# Antibody substitutions against a phage single-stranded DNA-binding protein

Target, from an uncultured Caudovirales phage: MLNHVTLIGRLVADPESKQTTTGKSVCNIRIAVDRKGREKETDFFSCTAFGQTGDALATYATKGRLVAIVGKIQLDNYTDKEGVKKQSIKIIVDQWTLLDSRKEQDDQTLPPPNPRPAGQIKVDDIDDPFAD

Starting antibody Fv, numbered sequentially along each chain: VH: QVQLQQSDAELVKPGASVKISCKASGYTFSYYTMHWVKQKPEQGLEWIGYIFPGDGETKYNEKFKGKATLTADKSSSTAYMQLNSLTSEDSAVYFCKMDPTYYWGQGTTLTVSS VL: DIVMTQSQKFMSTSLGNRVSVTCKASQNVKIRVAWFQQKPGQSPKTLIYSASYRASGVPDRFTGSGSGTDFTLTINNVQSEDLAEYFCQQYLYTPKTFGGGTKLEIK

All structures and binding effects here are model predictions, and experiments might show otherwise.

1. Heavy Phe52 lies against target Val12, Arg30 and Phe44, and heavy Asp99 forms a salt bridge with target Lys63. What do Phe52Trp and Asp99Ser do? Predicted affinity decreases sharply from the baseline, the best design so far, and the model cannot place the antibody reliably. Crowding by tryptophan or the lost charge could be responsible.

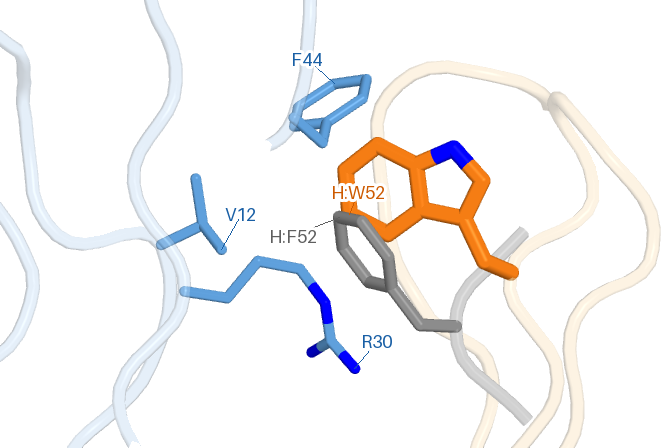
Heavy Phe52Trp, overlaid on the baseline pose near target Val12, Arg30 and Phe44, with the old side chain gray, the new orange and the target blue. In every panel, a dashed line is a polar contact in that particular model; the text counts only contacts that most of the models share.

2. Heavy Tyr32 touches target Pro111 and Pro112, Gly54 grazes Phe44, and Asp55 pairs with Arg30. Light Arg32 pairs with target Asp14 and hydrogen-bonds to Thr62 and nearby backbone. What follows heavy Tyr32Ile, Gly54Asn and Asp55Asn with light Arg32Asn? The variant is far less likely to bind, by the model, and has no dependable pose. Neutral asparagines cannot keep the salt bridges, a plausible cause.

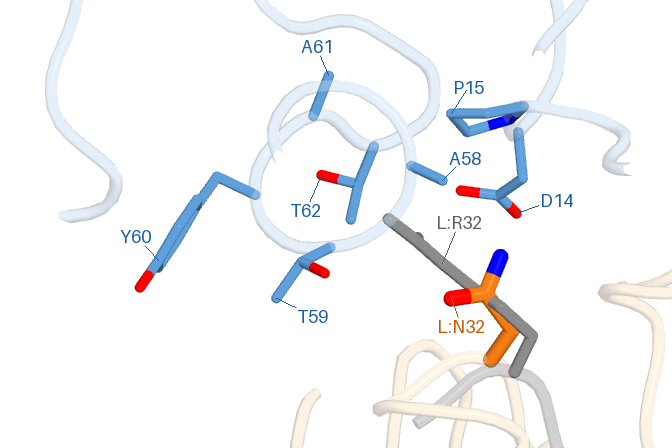
Light Arg32Asn near target Asp14, Pro15 and Ala58 through Thr62.

3. How does heavy Tyr32Val, beside the target prolines, fare with light Arg54Ser, Tyr91Ile and Lys96Arg? Light Arg54 has no lasting contact, Tyr91 rests on target Asp14, and Lys96 pairs with Glu16. The variant is predicted to bind much worse. Its placement is uncertain, but branched side chains may replace the rings poorly.

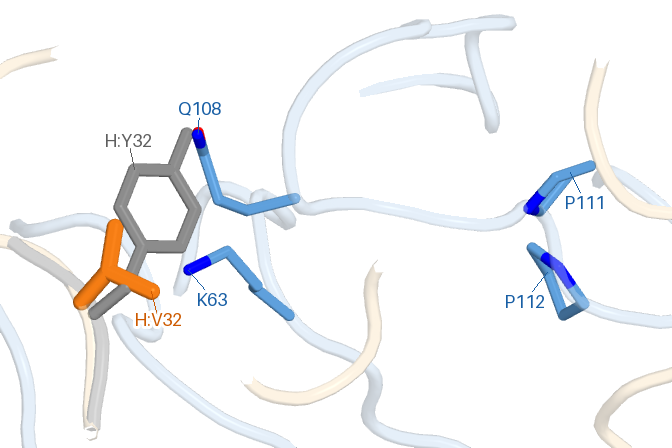
Heavy Tyr32Val near target Lys63, Pro111 and Pro112.

4. Heavy Tyr31 contacts target Thr42 and Phe44, light Tyr93 lies along Ser17 and Lys18, and light Tyr53 has no regular partner. What comes of heavy Tyr31Met and Phe52Leu with light Tyr53Asn and Tyr93Phe? Predicted affinity decreases. Met31 reaches target Ala32 and Phe44 but loses the Thr42 hydrogen bond, Leu52 retains only Phe44, and Phe93 keeps the old contacts. Thinner heavy-chain packing may outweigh a new hydrogen bond from heavy Thr101 to target Lys63.

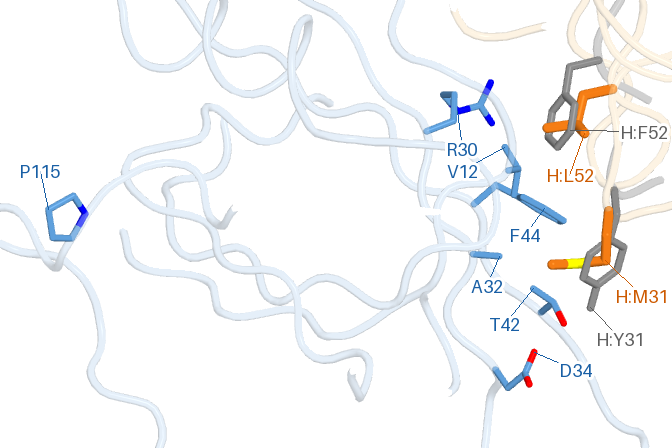
Heavy Tyr31Met and Phe52Leu near target Val12, Arg30, Ala32, Thr42 and Phe44.

5. What if heavy Phe52Tyr, at the target's Val12 and Phe44 patch, accompanies light Ile31Leu, where isoleucine skims target Thr59? The pair is expected to hurt greatly, and no convincing complex emerges. A hydroxyl may suit that largely nonpolar patch poorly, though leucine could also contribute.

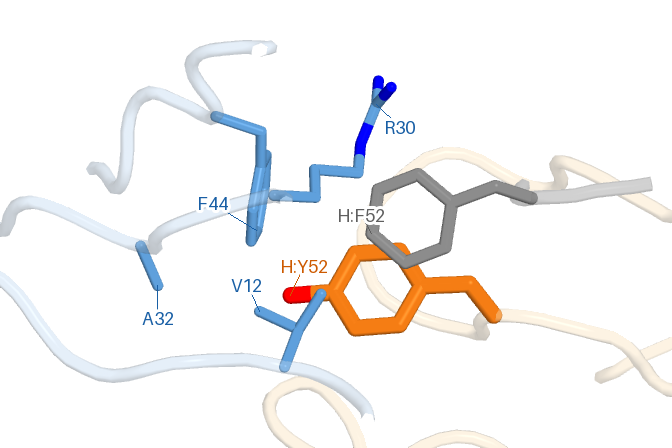
Heavy Phe52Tyr near target Val12, Arg30, Ala32 and Phe44.

6. Heavy Gly54 sits at the edge of target Phe44, and light Lys30 leans on Ala58 in a target helix. What is the effect of Gly54Val and Lys30Trp? The variant is predicted to bind far more weakly, with its position unresolved. Both substitutions add bulk where room may be scarce.

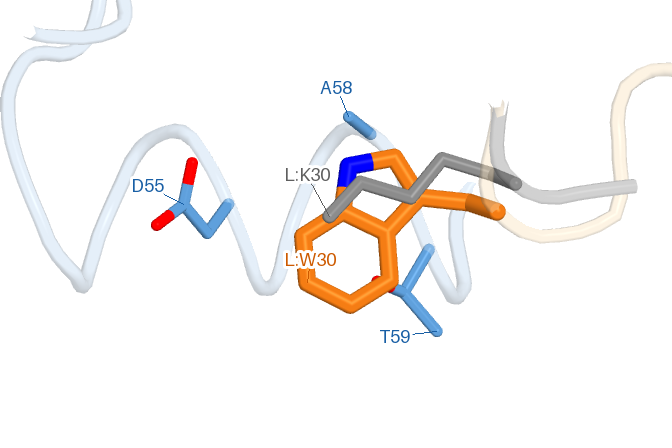
Light Lys30Trp near target Asp55, Ala58 and Thr59.

7. How about heavy Tyr32His, at target Pro111 and Pro112, with light Tyr93Phe, at Ser17 and Lys18? This variant is predicted to bind better and becomes the baseline. His32 lies against target Lys63, which also gains a hydrogen bond to the heavy Tyr31 backbone. Since Phe93 keeps the same neighbors, the Lys63 contacts are the likelier explanation, although neither substitution is tested alone.

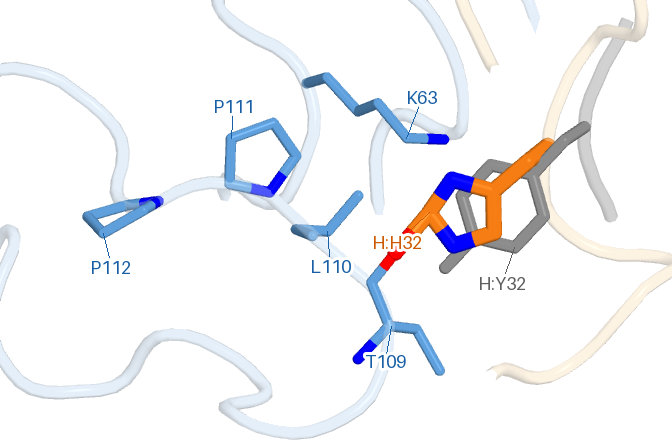
Heavy Tyr32His near target Lys63 and Thr109 through Pro112.

8. Heavy Glu57 pairs with target Arg30 and Tyr102 touches Pro111, while light Arg32 holds target Asp14 and Ser50 is unengaged. Where do heavy Glu57Arg and Tyr102Thr with light Arg32Met and Ser50Lys lead? Predicted affinity decreases steeply, leaving no trustworthy pose. Arg57 would face a like charge, and methionine cannot supply arginine's polar bonds.

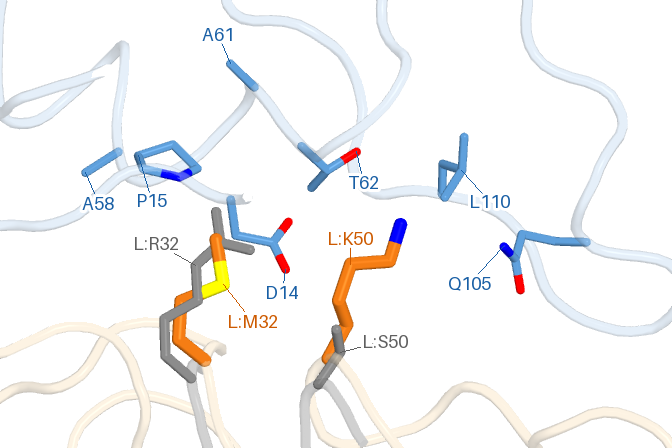
Light Arg32Met and Ser50Lys near target Asp14, Ala58, Thr62, Gln105 and Leu110.

9. What happens with heavy Phe52Ile, at target Val12, Arg30 and Phe44, and light Tyr91Phe, at Asp14? The variant is much less likely to bind, by the model, which finds no firm placement. Isoleucine's branching or the missing hydroxyl might matter; the two cannot be separated.

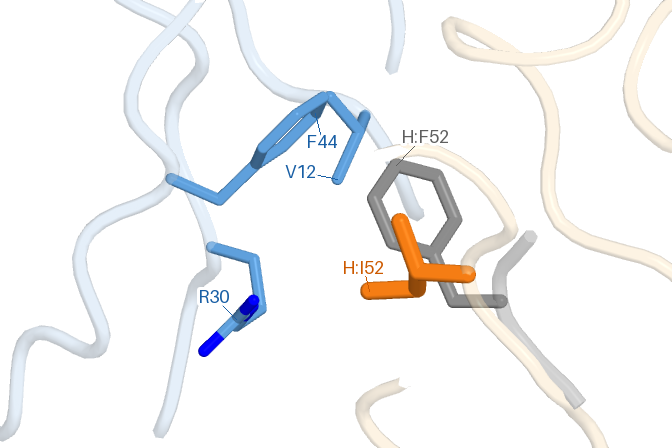
Heavy Phe52Ile near target Val12, Arg30 and Phe44.

10. Heavy Tyr27 makes no stable contact, heavy Phe52 covers target Phe44, and light Arg32 and Tyr91 meet Asp14. How do heavy Tyr27His and Phe52Tyr combine with light Arg32Tyr and Tyr91Asp? They are expected to hurt badly, and the pose is unreliable. Removing a positive charge and adding a negative one beside target Asp14 is probably unfavorable.

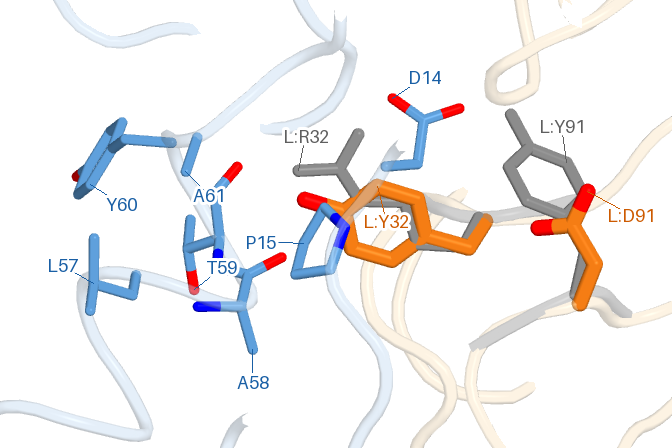
Light Arg32Tyr and Tyr91Asp, overlaid on the baseline pose near target Asp14, Pro15 and Leu57 through Ala61.

11. What if heavy His32Tyr, at target Lys63, and light Phe93Tyr, at Ser17 and Lys18, restore the original tyrosines, alongside heavy Phe52Tyr at the Phe44 patch and Tyr27Ile outside the interface? The variant is predicted to bind far worse, without a credible pose. The reversions undo an earlier gain, and Phe52Tyr again accompanies a large loss, which makes it suspect.

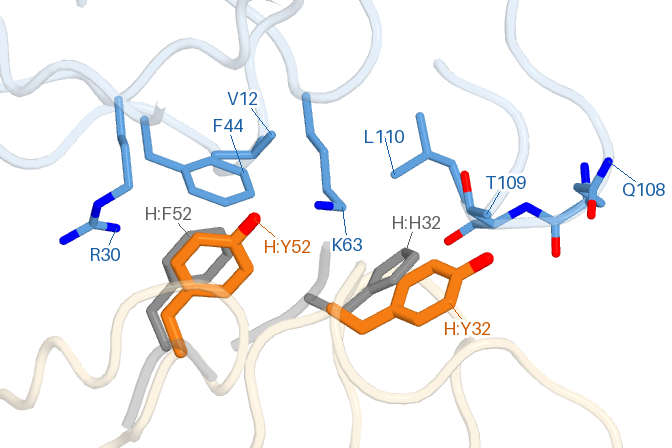
Heavy His32Tyr and Phe52Tyr, overlaid on the baseline pose near target Val12, Arg30, Phe44 and Lys63.

12. Heavy Tyr31 now hydrogen-bonds to target Asp34 and Thr42 and touches Phe44, while heavy Glu57 pairs with Arg30. What do Tyr31Met and Glu57Phe bring? Predicted affinity increases, and both carry forward. The antibody repositions: Met31 keeps Phe44 and the backbone bond to target Lys63, and Phe57 lies against Arg30, which heavy Phe52 leaves. Light Arg32 releases target Thr62. An aromatic face against arginine's flat, charged end may compensate for the lost polar bonds.

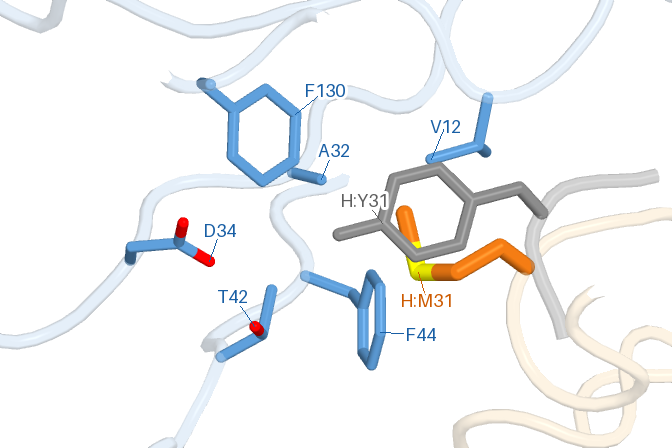
Heavy Tyr31Met near target Val12, Ala32, Asp34, Thr42 and Phe44.

13. Heavy Phe52 now touches target Val12 and Phe44, and light Tyr49 touches Pro111 and Pro112. How do Phe52Leu and Tyr49Arg compare? Predicted affinity is about unchanged, so the baseline stays. In an altered pose, Leu52 keeps Phe44 and Arg49 finds no lasting partner. The Val12 and proline contacts appear dispensable here.

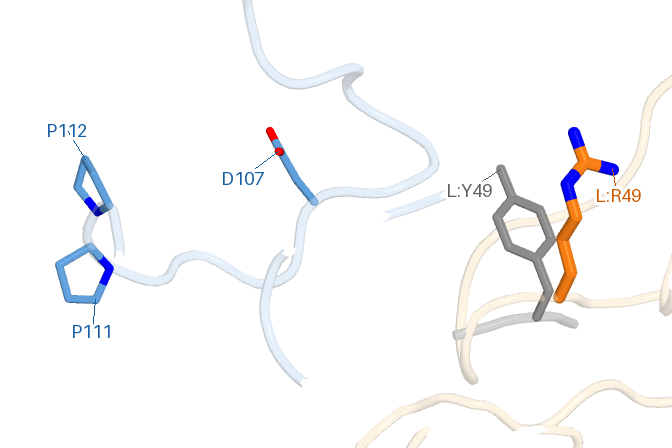
Light Tyr49Arg near target Asp107, Pro111 and Pro112.

14. Heavy Asp55 pairs with target Arg30 and touches Phe44, and heavy Phe57 also meets Arg30. What results from Asp55Trp and Phe57Tyr? The variant is predicted to bind much more weakly and has no well-defined pose. Replacing a small counter-charge with a bulky ring seems the likelier cause.

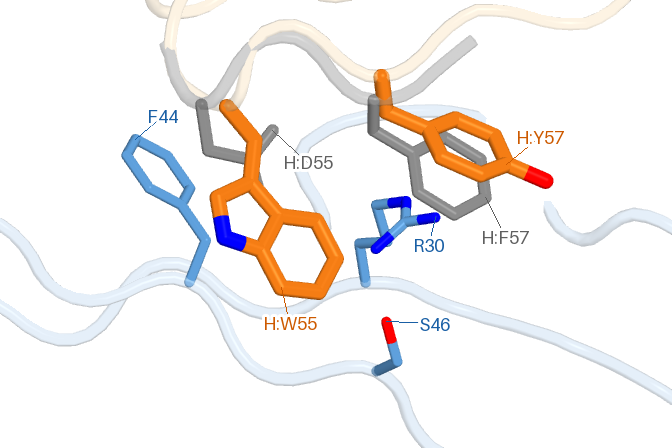
Heavy Asp55Trp and Phe57Tyr near target Arg30, Phe44 and Ser46.

15. What about heavy Phe57Ala, at target Arg30, with light Leu92Gln, where leucine touches target Ser17 and bonds to it backbone to backbone? Predicted affinity decreases greatly. Gln92 keeps that bond and adds a side-chain one, but Ala57 hardly reaches Arg30. The antibody moves, and heavy Lys59 loses its salt bridge to target Glu16. These losses probably dominate, even though heavy Phe52 regains Arg30.

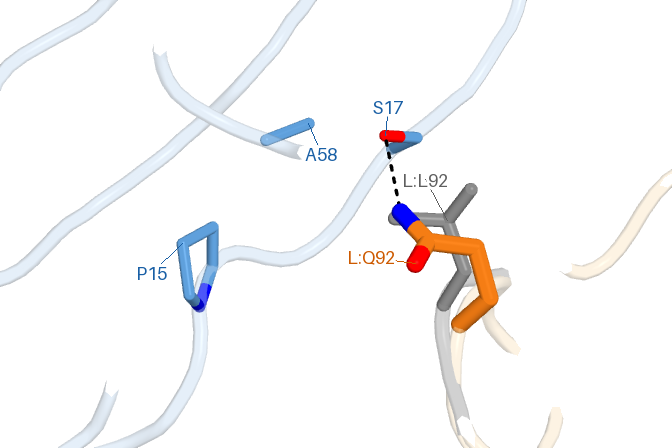
Light Leu92Gln near target Pro15, Ser17 and Ala58.

16. Heavy Thr28 and Pro100 lack regular contacts, heavy Tyr102 engages target Thr109 through Pro111, and light Phe93 lies along Ser17 and Lys18. What follows heavy Thr28Asp, Pro100Asp and Tyr102Gly with light Phe93Gly? The variant is predicted to bind more tightly and becomes the baseline. Asp28 and Gly102 are unengaged, Gly93 only brushes Ser17, and Asp100 sits near the like-charged target Asp14. These contacts do not explain the gain, but shedding the rings may allow the new pose, in which light Thr94 and Lys96 press against target Glu16.

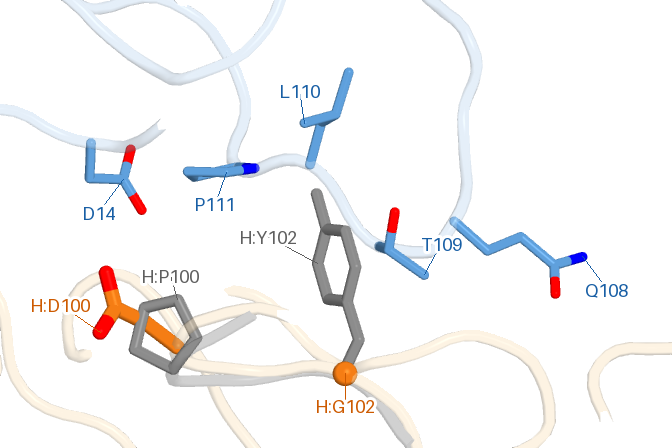
Heavy Tyr102Gly and Pro100Asp near target Asp14 and Gln108 through Pro111.

17. Heavy Asp55 still pairs with target Arg30, while light Tyr49 only skims Leu110 and Pro112. What do Asp55Pro and Tyr49Arg do? They are expected to hurt severely, so the baseline stands. Pro55 keeps Phe44 but loses the salt bridge, and Arg49 is unengaged. As the antibody moves, heavy Tyr50 switches from target Glu16 to Arg30, and light Thr94 leaves Glu16. Tyr49Arg was tolerated in variant 13, which points toward Asp55Pro.

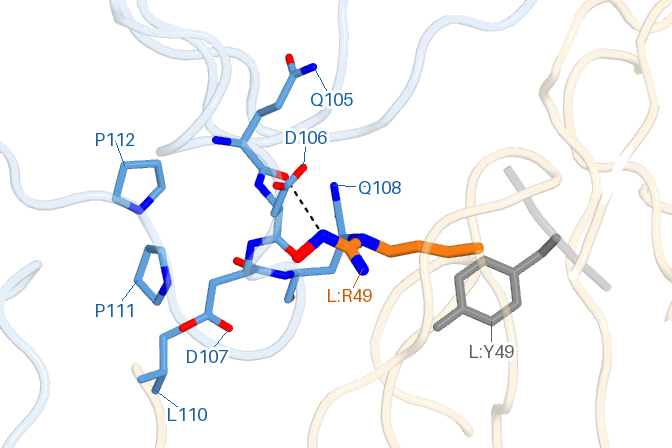
Light Tyr49Arg near target Gln105 through Gln108 and Leu110 through Pro112.

Variant 16 is the best overall, predicted to bind far better than the start and with a confidently modelled interface: VH: QVQLQQSDAELVKPGASVKISCKASGYDFSMHTMHWVKQKPEQGLEWIGYIFPGDGFTKYNEKFKGKATLTADKSSSTAYMQLNSLTSEDSAVYFCKMDDTGYWGQGTTLTVSS VL: DIVMTQSQKFMSTSLGNRVSVTCKASQNVKIRVAWFQQKPGQSPKTLIYSASYRASGVPDRFTGSGSGTDFTLTINNVQSEDLAEYFCQQYLGTPKTFGGGTKLEIK

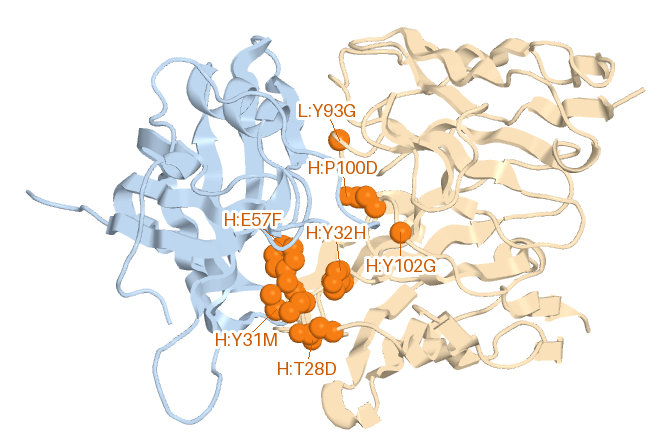
The final complex, with the target pale blue, the antibody pale orange and side chains that differ from the start as orange spheres.

The predictions favor complementing the target's charges. Target Asp14 and the nearby backbone take light Arg32, with light Tyr91 alongside. Target Glu16 takes heavy Tyr50, heavy Lys59 and light Lys96. Target Arg30 suits an acid at heavy 55 and phenylalanine at heavy 57. Target Phe44 suits nonpolar side chains, heavy Met31 and Phe52, while target Lys63 suits heavy His32. Light Leu92 holds the target Ser17 backbone, and light Lys30 meets the helix at target Asp55 and Ala58. Contacts around target Pro111 seem optional.

Although every variant combines substitutions, the predictions argue against replacing light Arg32 or heavy Asp55, putting tyrosine or tryptophan at heavy 52, enlarging heavy Gly54, or trimming heavy 57 to alanine.